User: The target is a DUF3572 domain-containing protein from Rhizobiaceae: MQGEADALAIVILTWLGSQPDLMGRFLALTGIDVSALRQAAQEPGFGGGLTGFLMNHEPTLMSFCADNDVTVEFVQSCHRLLTGPTEGVWL

The starting nanobody, numbered sequentially, is: QVQLQESGGGLVQAGGSLRLSCTTSGFTSDNVLLSWFRQAPGEEREFVGAILLLFDITDYADSVKGRFTISRDNAKNTFYLQMNSLKTEDTAVYYCAAKGKSPTSGTKYKRYWGQGTQVTVSS

Reply: Every structure and outcome here comes from prediction rather than measurement.

User: The first round is Leu52Asp+Lys99Tyr. In the binder, CDR2's Leu52 rests against target Ile10, Leu13 and Thr14, and CDR3's Lys99 against target Val11 and Asn68. Is the variant predicted to be a poorer binder than its parent, the starting design?

Reply: Yes, it is predicted to be poorer. It has no reliable placement on the target, and this round cannot separate the two substitutions.

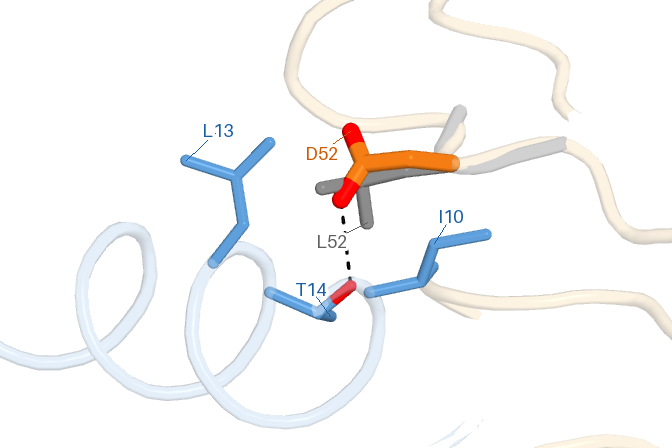
Leu52Asp beside target Ile10, Leu13 and Thr14, with the old side chain gray, the new one orange and target residues blue. The close-ups each come from a single predicted structure, whose polar contacts are dashed; the discussion ignores those that don't recur across predictions.

User: In what direction, if any, does Asn31Gln+Thr107His move predicted binding? CDR1's Asn31 hydrogen-bonds to the backbone of target Thr14, while CDR3's Thr107 grazes target Asp67.

Reply: Sharply downward, in the prediction. The binding geometry is uncertain; either larger side chain might fit poorly.

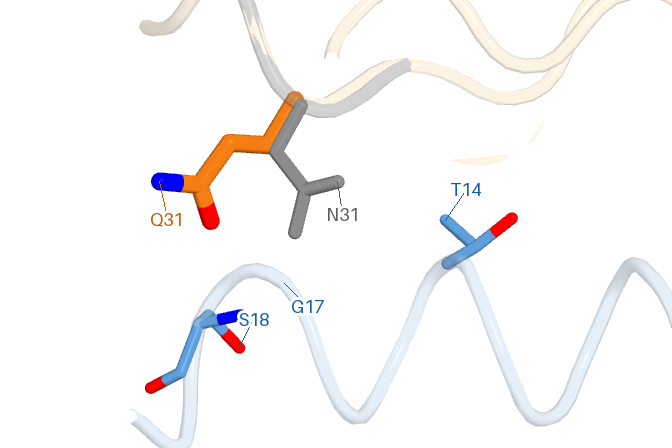
Asn31Gln overlaid on the parent's pose, near target Thr14, Gly17 and Ser18.

User: Is Lys99Tyr alone, changing the lysine against target Val11 and Asn68, an improvement?

Reply: No, it is a predicted step backward, without a dependable pose. A rigid ring may not fit where flexible lysine does. This substitution could account for the first round's loss.

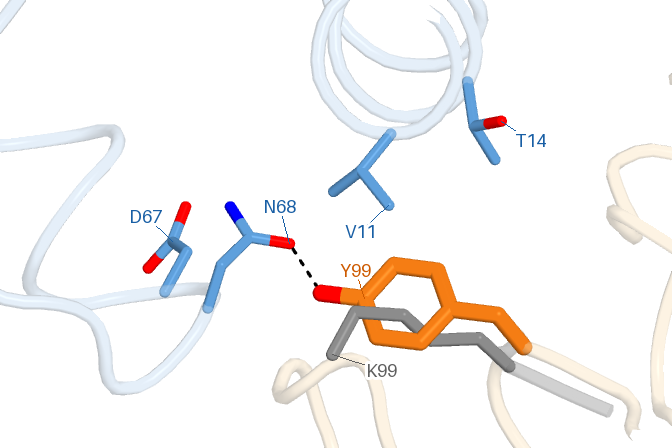
Lys99Tyr with target Val11, Thr14, Asp67 and Asn68.

User: Is the nanobody predicted to bind better or worse after Leu52Tyr+Ile57Thr? Leu52 meets target Ile10, Leu13 and Thr14; Ile57, also in CDR2, meets target Leu37, Arg38 and Ala41.

Reply: Much worse, by prediction, and its placement is unresolved. Added bulk at 52 or a more polar side chain at 57 could be responsible.

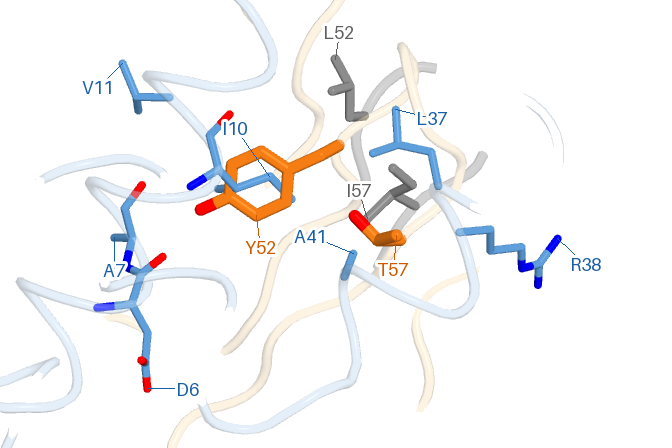
Leu52Tyr+Ile57Thr overlaid on the parent's pose, near target Ile10, Leu37, Arg38 and Ala41.

User: Is weaker binding expected from Ile57Val, trimming the side chain against target Leu37, Arg38 and Ala41?

Reply: Yes, far weaker binding is expected. In this parent one methyl group seems to matter, though there are no trustworthy contacts to show why.

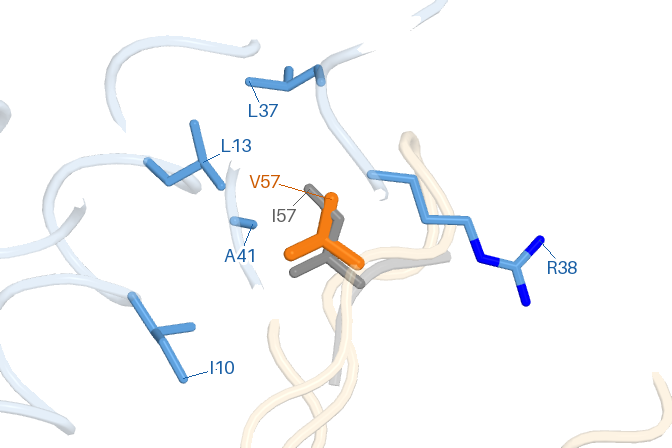
Ile57Val among target Ile10, Leu13, Leu37, Arg38 and Ala41.

User: Is Leu33Val+Lys108Arg modelled as a poorer binder? CDR1's Leu33 covers target Ile10, Val11 and Thr14. CDR3's Lys108 hydrogen-bonds to target Ala66's backbone and forms a salt bridge with target Asp69.

Reply: Yes, it is modelled as much poorer, with no settled pose. Both substitutions keep their chemical class, which suggests that shape matters at one site or both.

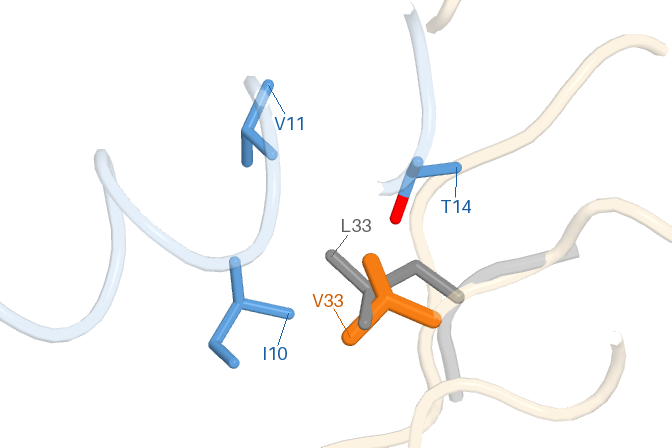
Leu33Val facing target Ile10, Val11 and Thr14.

User: Which way, if any, does Leu54Lys+Tyr109Phe move computed binding? CDR2's Leu54 touches target Gly17. CDR3's Tyr109 lies against target Thr14 and Trp15, hydrogen-bonds to target Ser18, and pairs backbone to backbone with target Asp67.

Reply: Upward, by prediction, so this becomes the parent. Lys54 keeps the Gly17 contact and adds a hydrogen bond to its backbone. Phe109 retains the ring contacts and backbone bond, and now simply rests against Ser18. Binder Asp62 also no longer sits near the like-charged target Asp6. The added bond may help and the hydroxyl seems dispensable, but neither substitution can be credited alone.

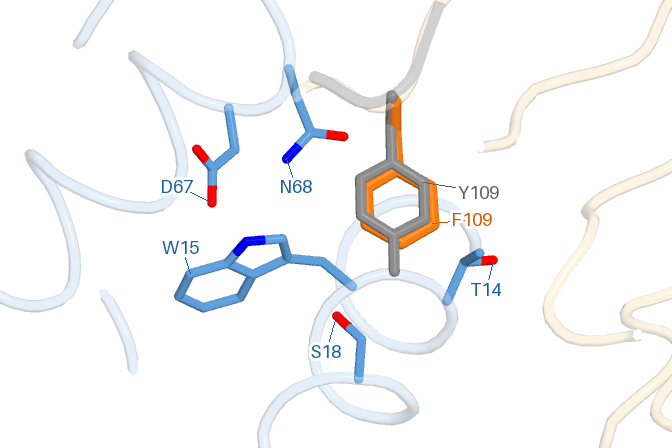
Tyr109Phe with target Thr14, Trp15, Ser18, Asp67 and Asn68.

User: Is Phe55Ser an improvement on this parent? CDR2's Phe55 nestles against target Gly17, Met23 and Leu37.

Reply: No, it is a large predicted step backward, leaving the pose uncertain. Small, polar serine probably cannot cover this hydrophobic patch.

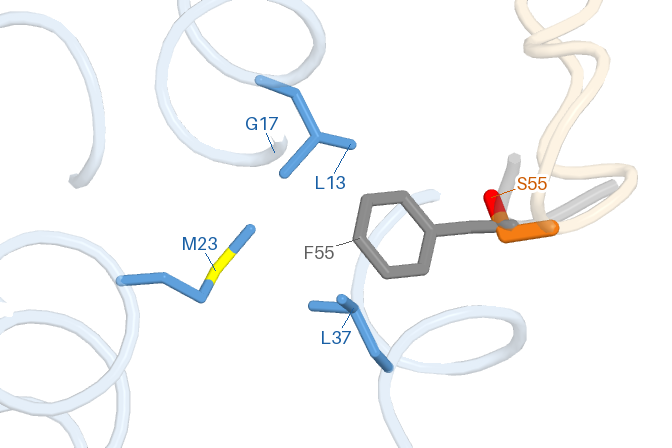
Phe55Ser near target Leu13, Gly17, Met23 and Leu37.

User: Is predicted binding better or worse after Asn31His+Leu33Val? Asn31 bonds to target Thr14's backbone, and Leu33 contacts target Ile10, Val11 and Thr14.

Reply: Much worse, as computed. No convincing complex emerges, so a lost hydrogen bond and thinner packing are both only possibilities.

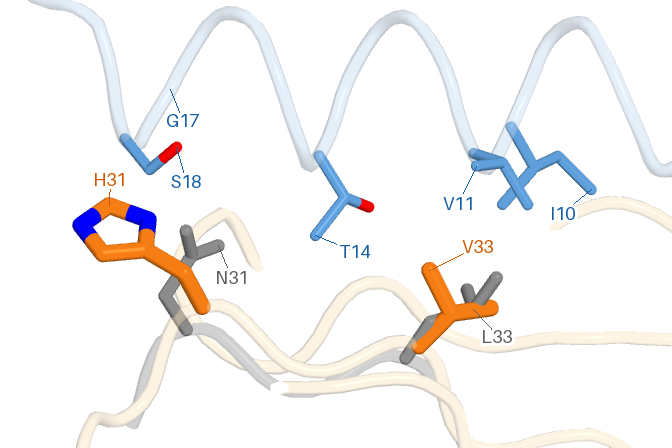
Asn31His+Leu33Val along target Ile10, Val11, Thr14, Gly17 and Ser18.

User: Is weaker binding expected from Leu33Val alone, at that same patch?

Reply: Yes, weaker binding is predicted. Val33 keeps target Ile10 but loses Val11 and Thr14, although the binder's framework Phe47 gains target Gly3. Valine appears too short to span the patch. The steeper fall in the previous round suggests that Asn31His adds its own cost.

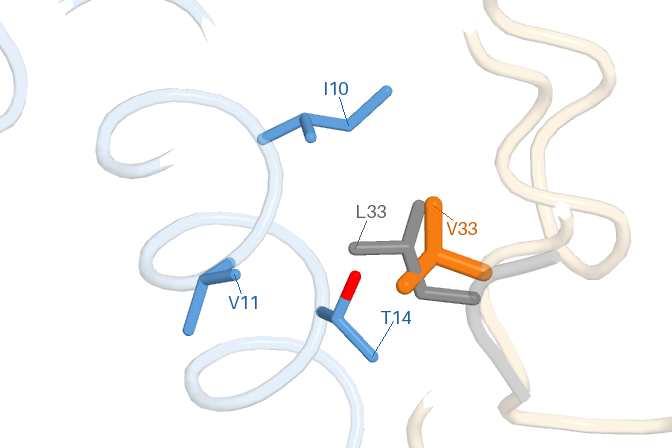
Leu33Val beside target Ile10, Val11 and Thr14.

User: Is Leu33Arg, replacing that leucine against target Ile10, Val11 and Thr14, predicted to be a poorer binder?

Reply: Yes, far poorer in the prediction, with no reliable placement. Arginine has the length, but burying its charge against this largely nonpolar helix face is probably costly.

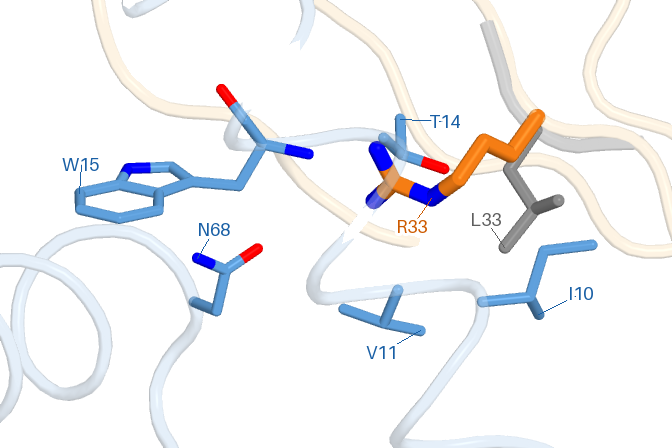
Leu33Arg overlaid on the parent's pose, near target Ile10, Val11, Thr14 and Trp15.

User: In what direction, if any, does Leu33Arg+Leu52Ile move expected binding? Both leucines touch target Ile10 and Thr14, with Leu33 also reaching Val11 and Leu52 reaching Leu13.

Reply: Steeply downward, as modelled, and the pose is unresolved. Leu33Arg alone does similar damage, so this says little about Leu52Ile.

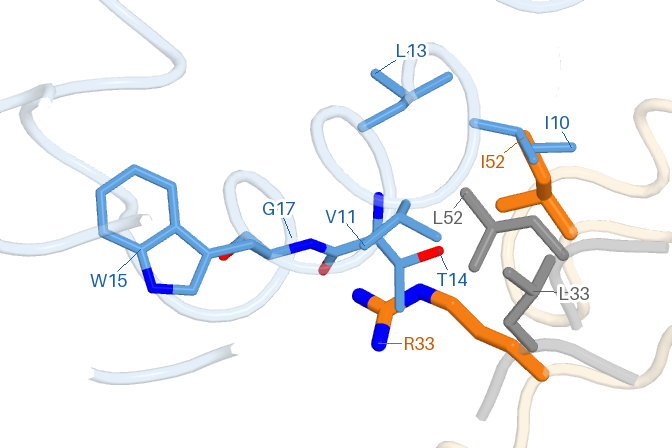
Leu33Arg+Leu52Ile overlaid on the parent's pose, near target Ile10, Val11, Leu13 and Thr14.

User: Is Leu52Asp+Ile57Val an improvement? Leu52 sits on target Ile10, Leu13 and Thr14, and Ile57 on target Leu37, Arg38 and Ala41.

Reply: Yes, a predicted improvement, and the new parent. Asp52 touches and hydrogen-bonds to target Thr14, while Val57 meets target Leu13, Arg38 and Ala41. Elsewhere in the binder, Phe55 gains target Leu13, Asn31 trades its Thr14 bond for contact with target Ser18, and Asp56 loses its salt bridge to target Arg38.

Both substitutions appear in earlier losses. Perhaps Asp52's bond lets the loop repack in a way that suits valine, though this parent also differs by carrying Lys54 and Phe109.

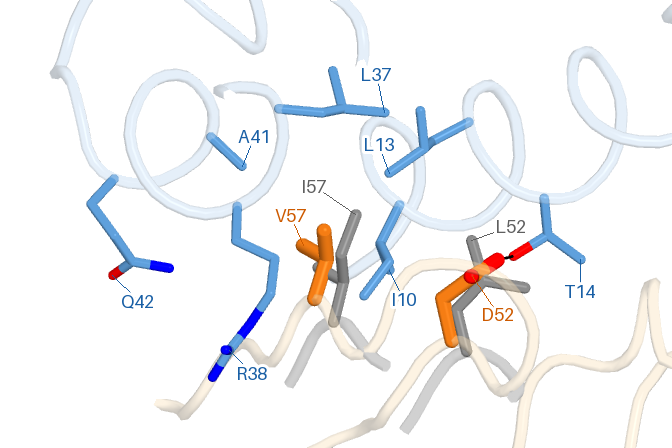
Leu52Asp+Ile57Val with target Ile10, Leu13, Thr14, Leu37, Arg38 and Ala41.

User: Is modelled binding better or worse after Gly100Leu? CDR3's Gly100 makes no consistent contact with the target.

Reply: Much worse, by prediction, with an uncertain pose. Contacts do not explain this; the loop may need glycine's small size or backbone freedom.

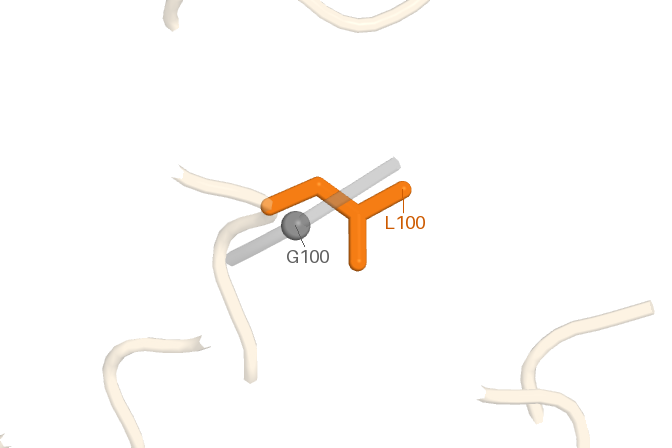
Gly100Leu overlaid on the parent's pose, with no target residue close enough to draw.

User: Is weaker binding predicted for Lys108Arg alone? Lys108 bonds to target Ala66's backbone, leans on target Asp67 and pairs with target Asp69.

Reply: Yes, much weaker binding is expected, and no dependable pose emerges. The charge is unchanged, so arginine's longer reach and broad tip may not suit this site.

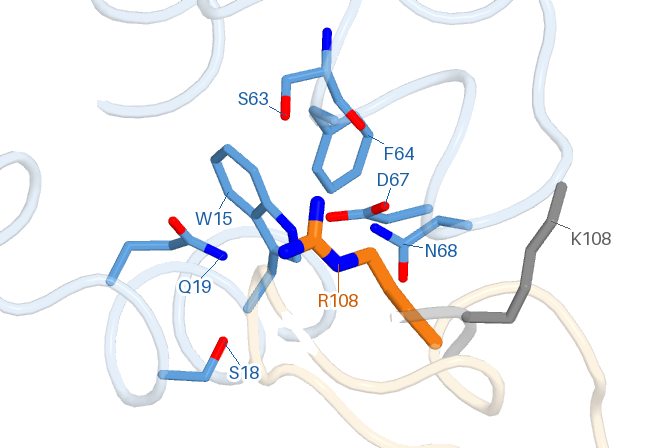
Lys108Arg overlaid on the parent's pose, near target Trp15, Ser63, Phe64, Asp67 and Asn68.

User: Is Asp59Ile expected to be a poorer binder? CDR2's Asp59 only brushes target Asp6 and Ile10.

Reply: No, it is predicted to be better, and is carried forward. Ile59 settles against both residues, binder Lys54 packs against target Gly17, and binder Asp56 regains its salt bridge with target Arg38. Replacing a negative charge near Asp6 with hydrophobic surface probably eases repulsion and improves packing.

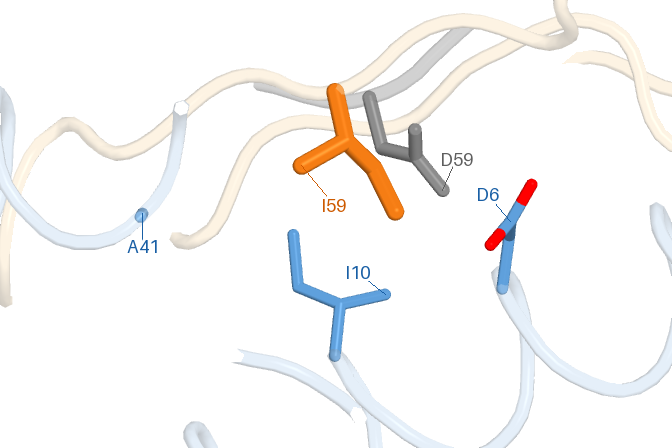
Asp59Ile with target Asp6, Ile10 and Ala41.

User: Which design is best overall?

Reply: Leu52Asp+Leu54Lys+Ile57Val+Asp59Ile+Tyr109Phe, which has a confidently modelled interface and is predicted to bind far better than the start. Its sequence is: QVQLQESGGGLVQAGGSLRLSCTTSGFTSDNVLLSWFRQAPGEEREFVGAIDLKFDVTIYADSVKGRFTISRDNAKNTFYLQMNSLKTEDTAVYYCAAKGKSPTSGTKFKRYWGQGTQVTVSS

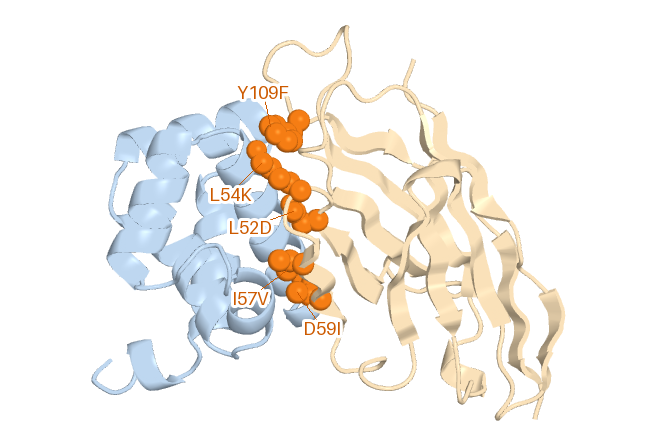
The final complex, with the target pale blue, the binder pale orange and side chains that differ from the start as orange spheres.

User: What does this target want from a binder?

Reply: The predictions favor hydrophobic cover for its helices: binder Leu33 over target Ile10, Val11 and Thr14, Phe55 over target Leu13, Met23 and Leu37, Ile59 beside target Asp6 and Ile10, and an aromatic ring at binder position 109 against target Trp15.

Around these, they favor well-placed polar groups: binder Lys54 at target Gly17's backbone, Asp56 at target Arg38, Lys99 at target Asn68, and Lys108 at target Asp69. Binder Asp52, bonding to target Thr14, and Val57 are favored as a pair, in a design already carrying Lys54 and Phe109.

On the binder, they argue against shortening or charging Leu33, serine at 55, tyrosine at 99, leucine at 100 and arginine at 108. Valine at 57 is disfavored without the accompanying substitutions, and larger residues at 31 are suspect, though tested only in pairs.